# Designing a minibinder for a stress-response A/B barrel protein

The target is a stress-response A/B barrel domain-containing protein from Pyronema omphalodes.

Target sequence: MPCTHVVLCKFPHLSSETFQTVLAGFNNLLHTSRKPDGSPYIISGKAGHENSPSSSAWTTDHGYTHGFIVEFSSKEDRDYYLLEDPLHAEFAVEFVRLVPEAGEGKGNVLVFDFEGV

Starting binder sequence: MSEREERLEELERFLRRLSPRARRRIRRIAERSKDPEEFRRALAREMPDGFLDVAADYLYVIFRI

Predicted starting complex, target first:
Amino acid sequence: MPCTHVVLCKFPHLSSETFQTVLAGFNNLLHTSRKPDGSPYIISGKAGHENSPSSSAWTTDHGYTHGFIVEFSSKEDRDYYLLEDPLHAEFAVEFVRLVPEAGEGKGNVLVFDFEGV
Amino acid sequence: MSEREERLEELERFLRRLSPRARRRIRRIAERSKDPEEFRRALAREMPDGFLDVAADYLYVIFRI
């Protein structure tokens, strides 16, 4: 069963320059992470800045400014990513170092995982 | 050095000193916690020794993303 890992962030003060540094680390993680046997296990991922329609009567961003999505073939692969992958661990620390708003504690980072098609 | 830089250096020292067992335990607690407040309470209950109050919000993010 495929597993999708979603991270939504409220970083209204994050500069585009700093976000590009975060993106470089994220893309490196996506392309280089491997299981211990050397096999790739991340199907795909993407990240970006919010682009909600400004003319919409139903504003949908709710203050979220940035998003990340990572797709796995299974919950086991998602669990390896979160629990065991040293490159993810390094990325997570660098993420918090680069983005002061991440440590503000008031729900600035929402994580949501789902199974699907 | 700013207050935030001091906290981040302290956090990194804490993370470097964690045993593999303690690291896995913190991550499992974070997985079970719906928000930073629940995580902070669970950490206090399960890891009572001198845990950094300010670090809990950083740790929740680090172990969830």
């Amino acid at each position: 069963m495929p597993c999708t890992h979603v991270v939504l962030c409220k970083f209204p003060h994050l500069s585009s320059e700093t976000f590009q540094t975060v993106l470089a680390g994220f893309n490196n993680l996506l392309h280089t992470s491997r299981k211990p046997d050397g096999s790739p296990y991340i199907i795909s991922g993407k990240a970006g800045h919010e682009n909600s329609p400004s003319s919409s009567a139903w504003t949908t961003d709710h203050g979220y400014t940035h998003g990340f999505i990572v797709e796995f073939s299974s919950k086991e692969d998602r669990d390896y990513y979160l629990l065991e992958d040293p490159l993810h661990a390094e990325f997570a620390v660098e993420f918090v170092r680069l983005v002061p708003e991440a440590g503000e504690g008031k729900g600035n980072v929402l994580v949501f995982d789902f199974e699907g098609v | 050095m700013s207050e935030r830089e001091e906290r981040l250096e302290e956090l990194e020292r804490f993370l470097r000193r964690l045993s593999p067992r303690a690291r896995r335990r913190i991550r499992r607690i974070a997985e079970r916690s719906k928000d930073p407040e629940e995580f902070r309470r669970a950490l206090a209950r399960e890891m009572p020794d001198g845990f950094l109050d300010v670090a809990a919000d950083y740790l929740y993010v680090i172990f969830r993303i």

All structures and binding effects here are computed predictions, not laboratory measurements.

## V61L + I65M

Problem: Consider V61L + I65M, at the binder's C-terminal end. Does it raise, lower, or preserve predicted binding?

Solution: It lowers it. Val61 originally rests against the target's Phe95, Val96, Ala102 and Val109, while Ile65 meets its Val7, Ala92 and Phe95. Longer side chains may fit this greasy patch poorly, but the variant cannot be placed reliably, so that remains a guess.

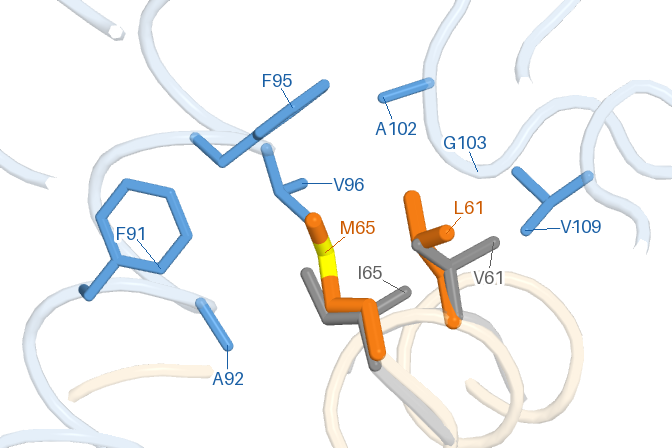
V61L + I65M near the target's Ala92, Phe95, Val96 and Val109, with old side chains gray, new ones orange and target residues blue. The close-ups each come from a single predicted structure, whose polar contacts are dashed; the text follows the consensus of the predictions, so the two can differ.

## P36S

Problem: Is the predicted effect of P36S, in the binder's third helix, positive, negative, or null?

Solution: Positive. Pro36 leans on the target's loop residue Gly105, which serine only grazes. The contacts don't explain the gain, though a less constrained backbone might help. This variant becomes the working design.

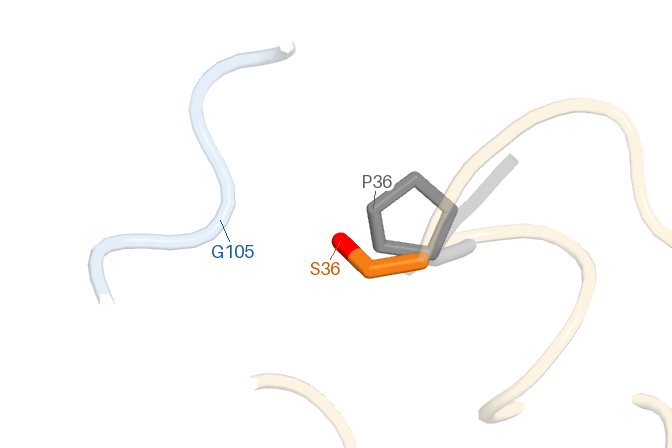
P36S beside the target's Gly105.

## I62V

Problem: Does I62V, in the fourth helix, do anything to predicted binding?

Solution: Yes, it weakens it. Valine touches the same target residues as isoleucine: Ala92, Val93 and Val96. Being one carbon smaller, it probably covers this hydrophobic surface less fully. Ile62 stays.

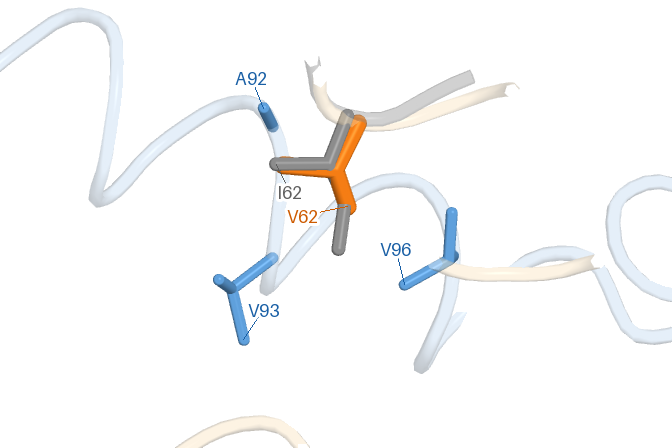
I62V against the target's Ala92, Val93 and Val96.

## F14L + L15Y

Problem: Is it true that F14L + L15Y, in the first helix, would leave modelled binding unaffected?

Solution: No, it would drop. Tyr15 lies against the target's Ala89 and Val93, where leucine only brushed Val93. However, the binder's Arg4 loses its backbone hydrogen bonds to the target. Position 14 has no lasting target contact either way, so Phe14 may support the binder's fold. Neither replacement can be singled out, and the pair is dropped.

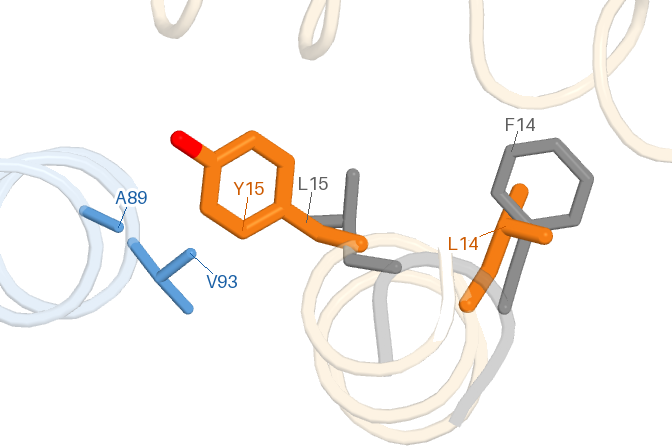
F14L + L15Y with the target's Ala89 and Val93.

## R4A

Problem: Claim: the R4A variant and the working design are predicted to bind about equally. True or false?

Solution: False; the variant is expected to bind far worse. From the first helix, Arg4 hydrogen-bonds to the backbone of the target's Val96 and Arg97 and rests on its Pro100. Arginine suits the end of a target helix, where backbone carbonyls lack partners. Alanine has neither the reach nor the donor groups, and loses these contacts.

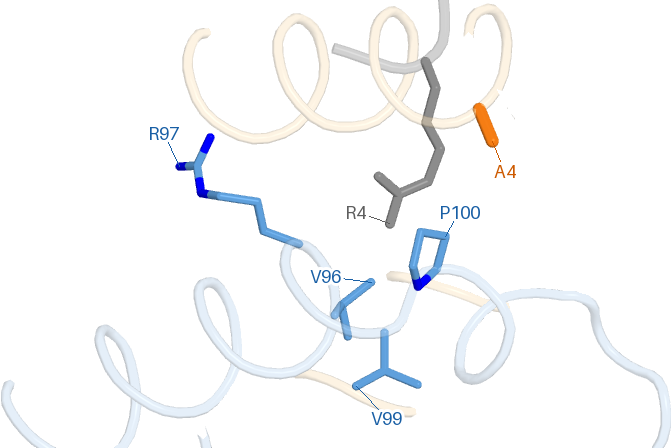
R4A near the target's Val96, Arg97 and Pro100.

## L15Y + P20R + R27L

Problem: Consider L15Y + P20R + R27L, spanning the first two helices. Does predicted binding rise, fall, or hold?

Solution: It rises. Tyr15 again covers the target's Ala89 and Val93. Arg20 forms a salt bridge with the target's Glu84, where proline had no lasting contact. Leu27 keeps arginine's contacts with the target's Leu82 and Leu83, offering them a fully hydrophobic partner. Any of these could contribute, and all three enter the working design.

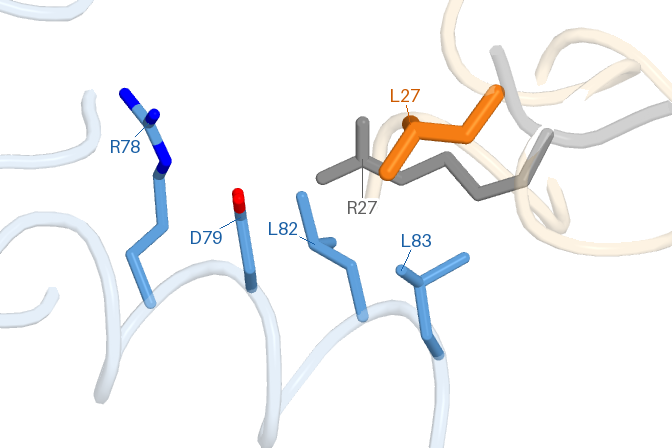
R27L beside the target's Leu82 and Leu83.

## R4A

Problem: In this updated working design, is the computed effect of R4A positive, negative, or null?

Solution: Strongly negative. Alanine again gives up the hydrogen bonds to the target's Val96 and Arg97 and the contact with its Pro100. The binder's nearby Leu8 also slips off Arg97. The added contacts elsewhere apparently cannot substitute for this anchor.

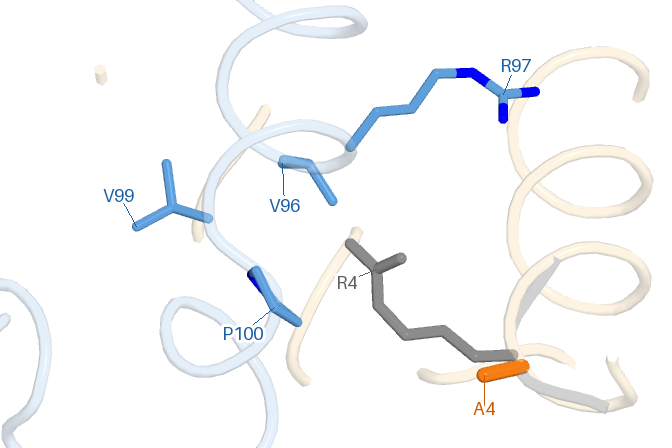
R4A with the target's Val96, Arg97 and Pro100.

## E9K + R16E

Problem: Does E9K + R16E, which reverses two charges on the first helix, change predicted binding at all?

Solution: Yes, it weakens it greatly. Arg16 pairs with the target's Glu90, and glutamate there loses the salt bridge. Glu9 only skims the target's Arg97, and lysine loses even that. Both replacements bring like charges toward the target, a plausible reason for the drop.

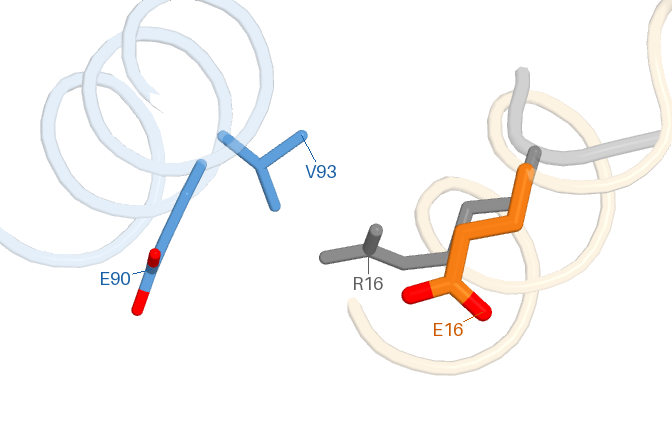
R16E near the target's Glu90 and Val93.

## L8E + R23Y + Y58W

Problem: Is it true that L8E + R23Y + Y58W, spread over three helices, would leave modelled binding unaffected?

Solution: No, it would fall sharply. In the working design, Leu8 lies along the target's Arg97, Arg23 grazes its Leu83, and Tyr58 sits against its Val96, Ala102 and Gly103. Lost hydrophobic contact at 8 or crowding at 58 could be responsible, but the variant has no trustworthy modelled position to inspect.

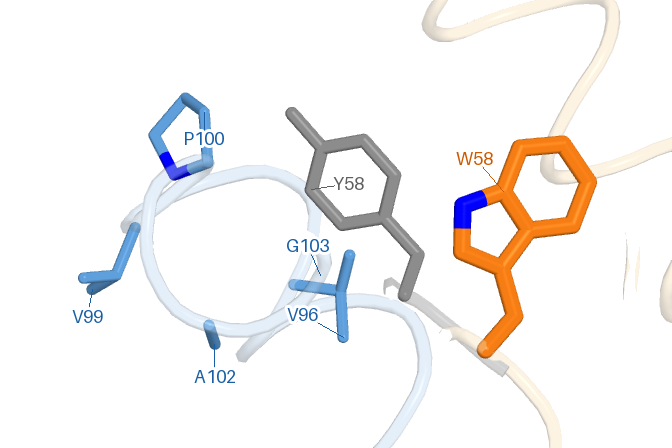
Y58W near the target's Val96, Ala102 and Gly103.

## Y15E + R23H + R28S

Problem: Claim: Y15E + R23H + R28S, in the first two helices, leaves predicted binding about the same. True or false?

Solution: False; it is much worse. Glutamate replaces the ring covering the target's Ala89 and Val93, and serine cannot reproduce Arg28's salt bridge with the target's Asp79. Histidine replaces an arginine that only brushes the target's Leu83. The first two look costliest, but no reliable bound arrangement emerges to check this.

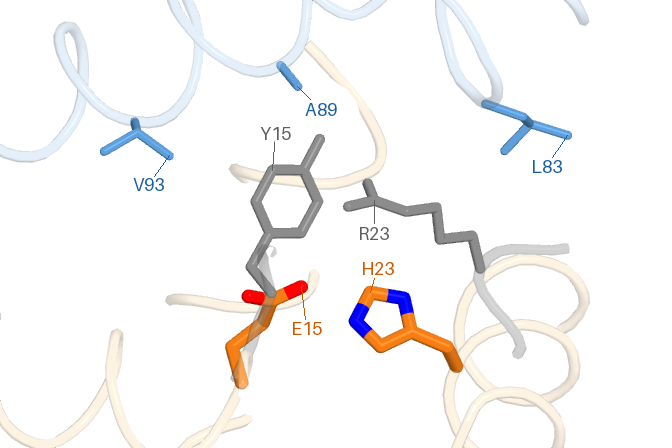
Y15E + R23H near the target's Leu83, Ala89 and Val93.

## R4E + Y58K + R64Q

Problem: Consider R4E + Y58K + R64Q, in the first and fourth helices. Does it raise, lower, or preserve computed affinity?

Solution: It lowers it. Glu4 loses arginine's hold on the target. Lys58 still touches the target's Val96, and adds hydrogen bonds to its Pro100 and Ala102 backbone and a salt bridge with its Glu104. Gln64 keeps Arg64's contacts with the target's His5 and Val111. Lysine's new bonds may partly offset the loss at position 4, but the working design stands.

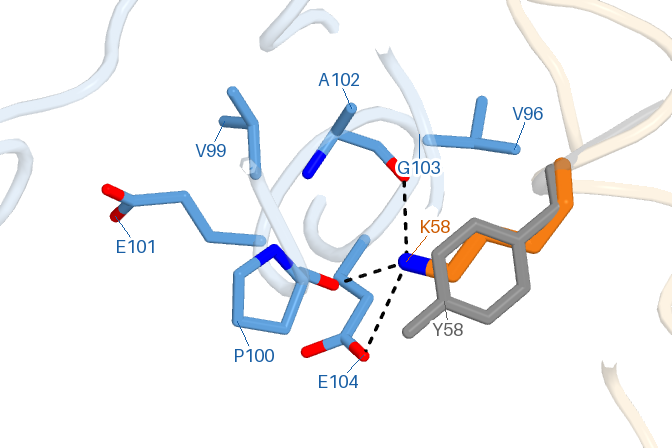
Y58K with the target's Val96, Pro100, Ala102 and Glu104.

## R23Q + I62Q

Problem: Is the predicted effect of R23Q + I62Q, in the second and fourth helices, positive, negative, or null?

Solution: Heavily negative. Gln62 hydrogen-bonds to the backbone of the target's Ala92 but leaves its Val96, and the binder's Tyr15 loses its packing too. Gln23 gives up only a faint contact with the target's Leu83. A polar group on the hydrophobic patch is the likelier culprit.

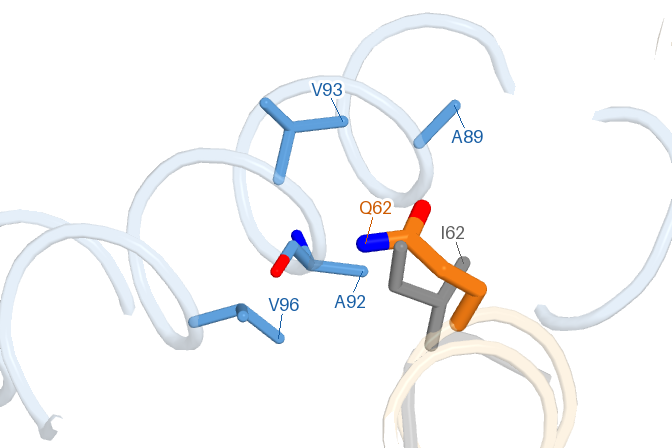
I62Q beside the target's Ala92, Val93 and Val96.

## R20Y + V54A

Problem: Does R20Y + V54A, in the second and fourth helices, do anything to predicted binding?

Solution: Yes, it strengthens it. Tyr20 trades arginine's salt bridge with the target's Glu84 for packing across both Leu83 and Glu84. A broad ring may be worth more here than an exposed ion pair. Position 54 has no lasting target contact before or after, though an indirect effect is possible. Both replacements join the working design.

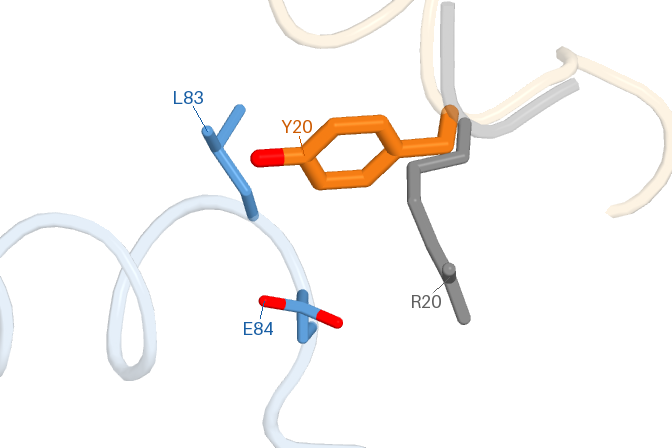
R20Y against the target's Leu83 and Glu84.

## R4K + R23S + Y60W

Problem: Is it true that R4K + R23S + Y60W, across three helices, would leave computed affinity unaffected?

Solution: No, it would drop steeply. Lys4 keeps the positive charge but loses the backbone hydrogen bonds, merely brushing the target's Arg97 and Pro100. Positions 23 and 60 remain marginal contacts, while the binder's Arg28 loses its salt bridge with the target's Asp79. Arginine's forked tip may matter at position 4, although lysine is not tested alone.

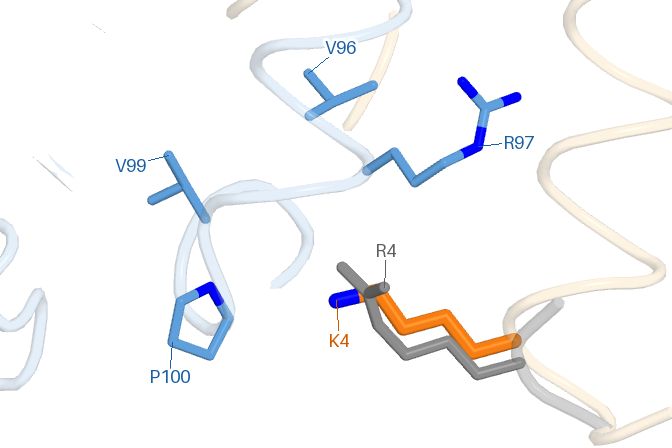
R4K near the target's Val96, Arg97 and Pro100.

## F63L

Problem: Claim: the F63L variant, altered in the fourth helix, is predicted to bind about as well as the working design. True or false?

Solution: False; it is expected to bind better. Phe63 skims the target's Leu82 and Leu83, and leucine skims only Leu82. Elsewhere, the binder's Arg4 and Arg16 pair with the target's Glu104 and Glu90, and its Arg23 hydrogen-bonds to the target's Leu83 backbone, though some packing is lost. The smaller side chain may let the helices settle differently. Leu63 is carried forward.

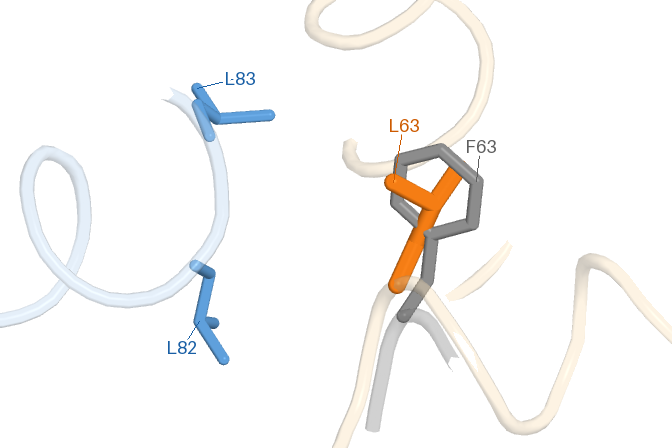
F63L near the target's Leu82 and Leu83.

## E12R + Y15I + I62E

Problem: Consider E12R + Y15I + I62E, in the first and fourth helices. Does predicted binding rise, fall, or hold?

Solution: It falls a long way. Arg12 pairs with the target's Glu90, replacing Glu12's salt bridge to its Arg97. Ile15 loses tyrosine's contacts with the target's Ala89 and Val93. Glu62 keeps the target's Ala92 but abandons Val93 and Val96. Together they probably leave this hydrophobic face poorly covered, with a charge beside it.

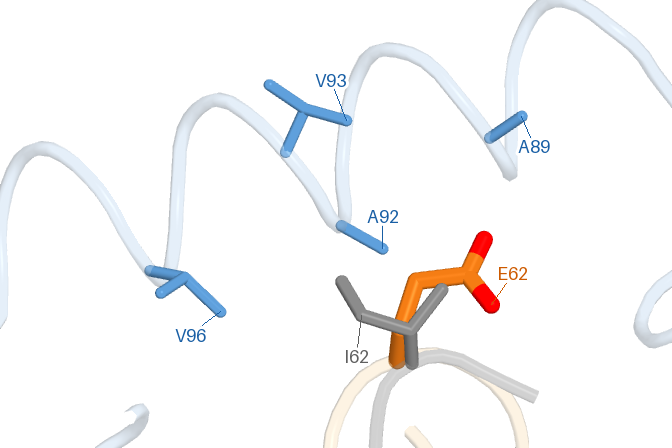
I62E by the target's Ala92, Val93 and Val96.

## E12A + Y58L

Problem: Is the modelled effect of E12A + Y58L, also in the first and fourth helices, positive, negative, or null?

Solution: Strongly negative. Ala12 still touches the target's Val93 but cannot pair with its Arg97. Leu58 packs against the target's Val96 and Gly103, but the backbone hydrogen bond to Gly103 disappears. So do the binder's salt bridges to the target's Arg78 and Asp79. Retained packing apparently cannot cover these polar losses.

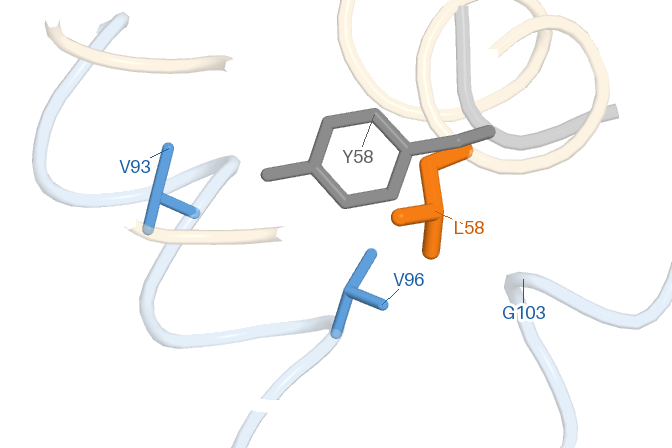
Y58L near the target's Val96 and Gly103.

## What this target wants from a binder

The best design carries L15Y + P20Y + R27L + P36S + V54A + F63L. It is predicted to bind far better than the start, with a confidently modelled interface.

Final binder sequence: MSEREERLEELERFYRRLSYRARRRILRIAERSKDSEEFRRALAREMPDGFLDAAADYLYVILRI

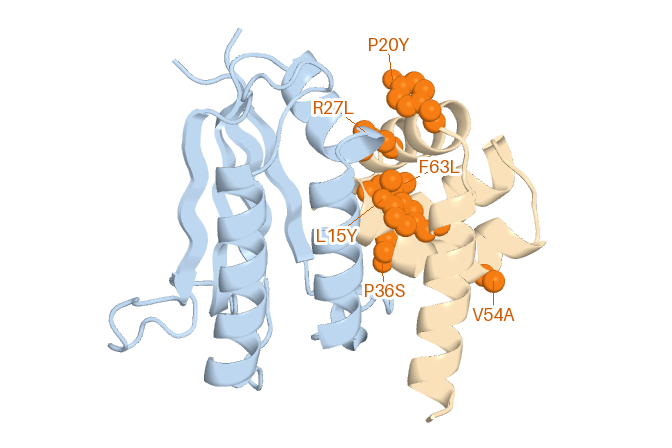
The final complex, with the target pale blue, the binder pale orange and side chains that differ from the start as orange spheres.

The predictions favor hydrophobic cover for two target patches. The binder's Tyr15, Tyr58 and Ile62 cover the helix face bearing Ala89, Ala92, Val93 and Val96, with its Val61 and Ile65 extending onto neighboring strands. Its Tyr20 and Leu27 cover the patch around the target's Leu82 and Leu83. Among these, only position 62 is tested alone, and isoleucine beats valine.

Around those patches, the predictions favor matched charges. The clearest case is the binder's Arg4, which finishes against the target's Pro100 and Glu104. The binder's Glu12, Arg16, Arg28 and Glu31 pair with the target's Arg97, Glu90, Asp79 and Arg78, respectively. At the margins, serine is favored at binder position 36 and leucine at 63.

The predictions argue against replacing the binder's Arg4 and, from combined replacements, against breaking its charge pairs at 12, 16 and 28, putting glutamate at 15 or polar side chains at 62, or lengthening 61 and 65 together.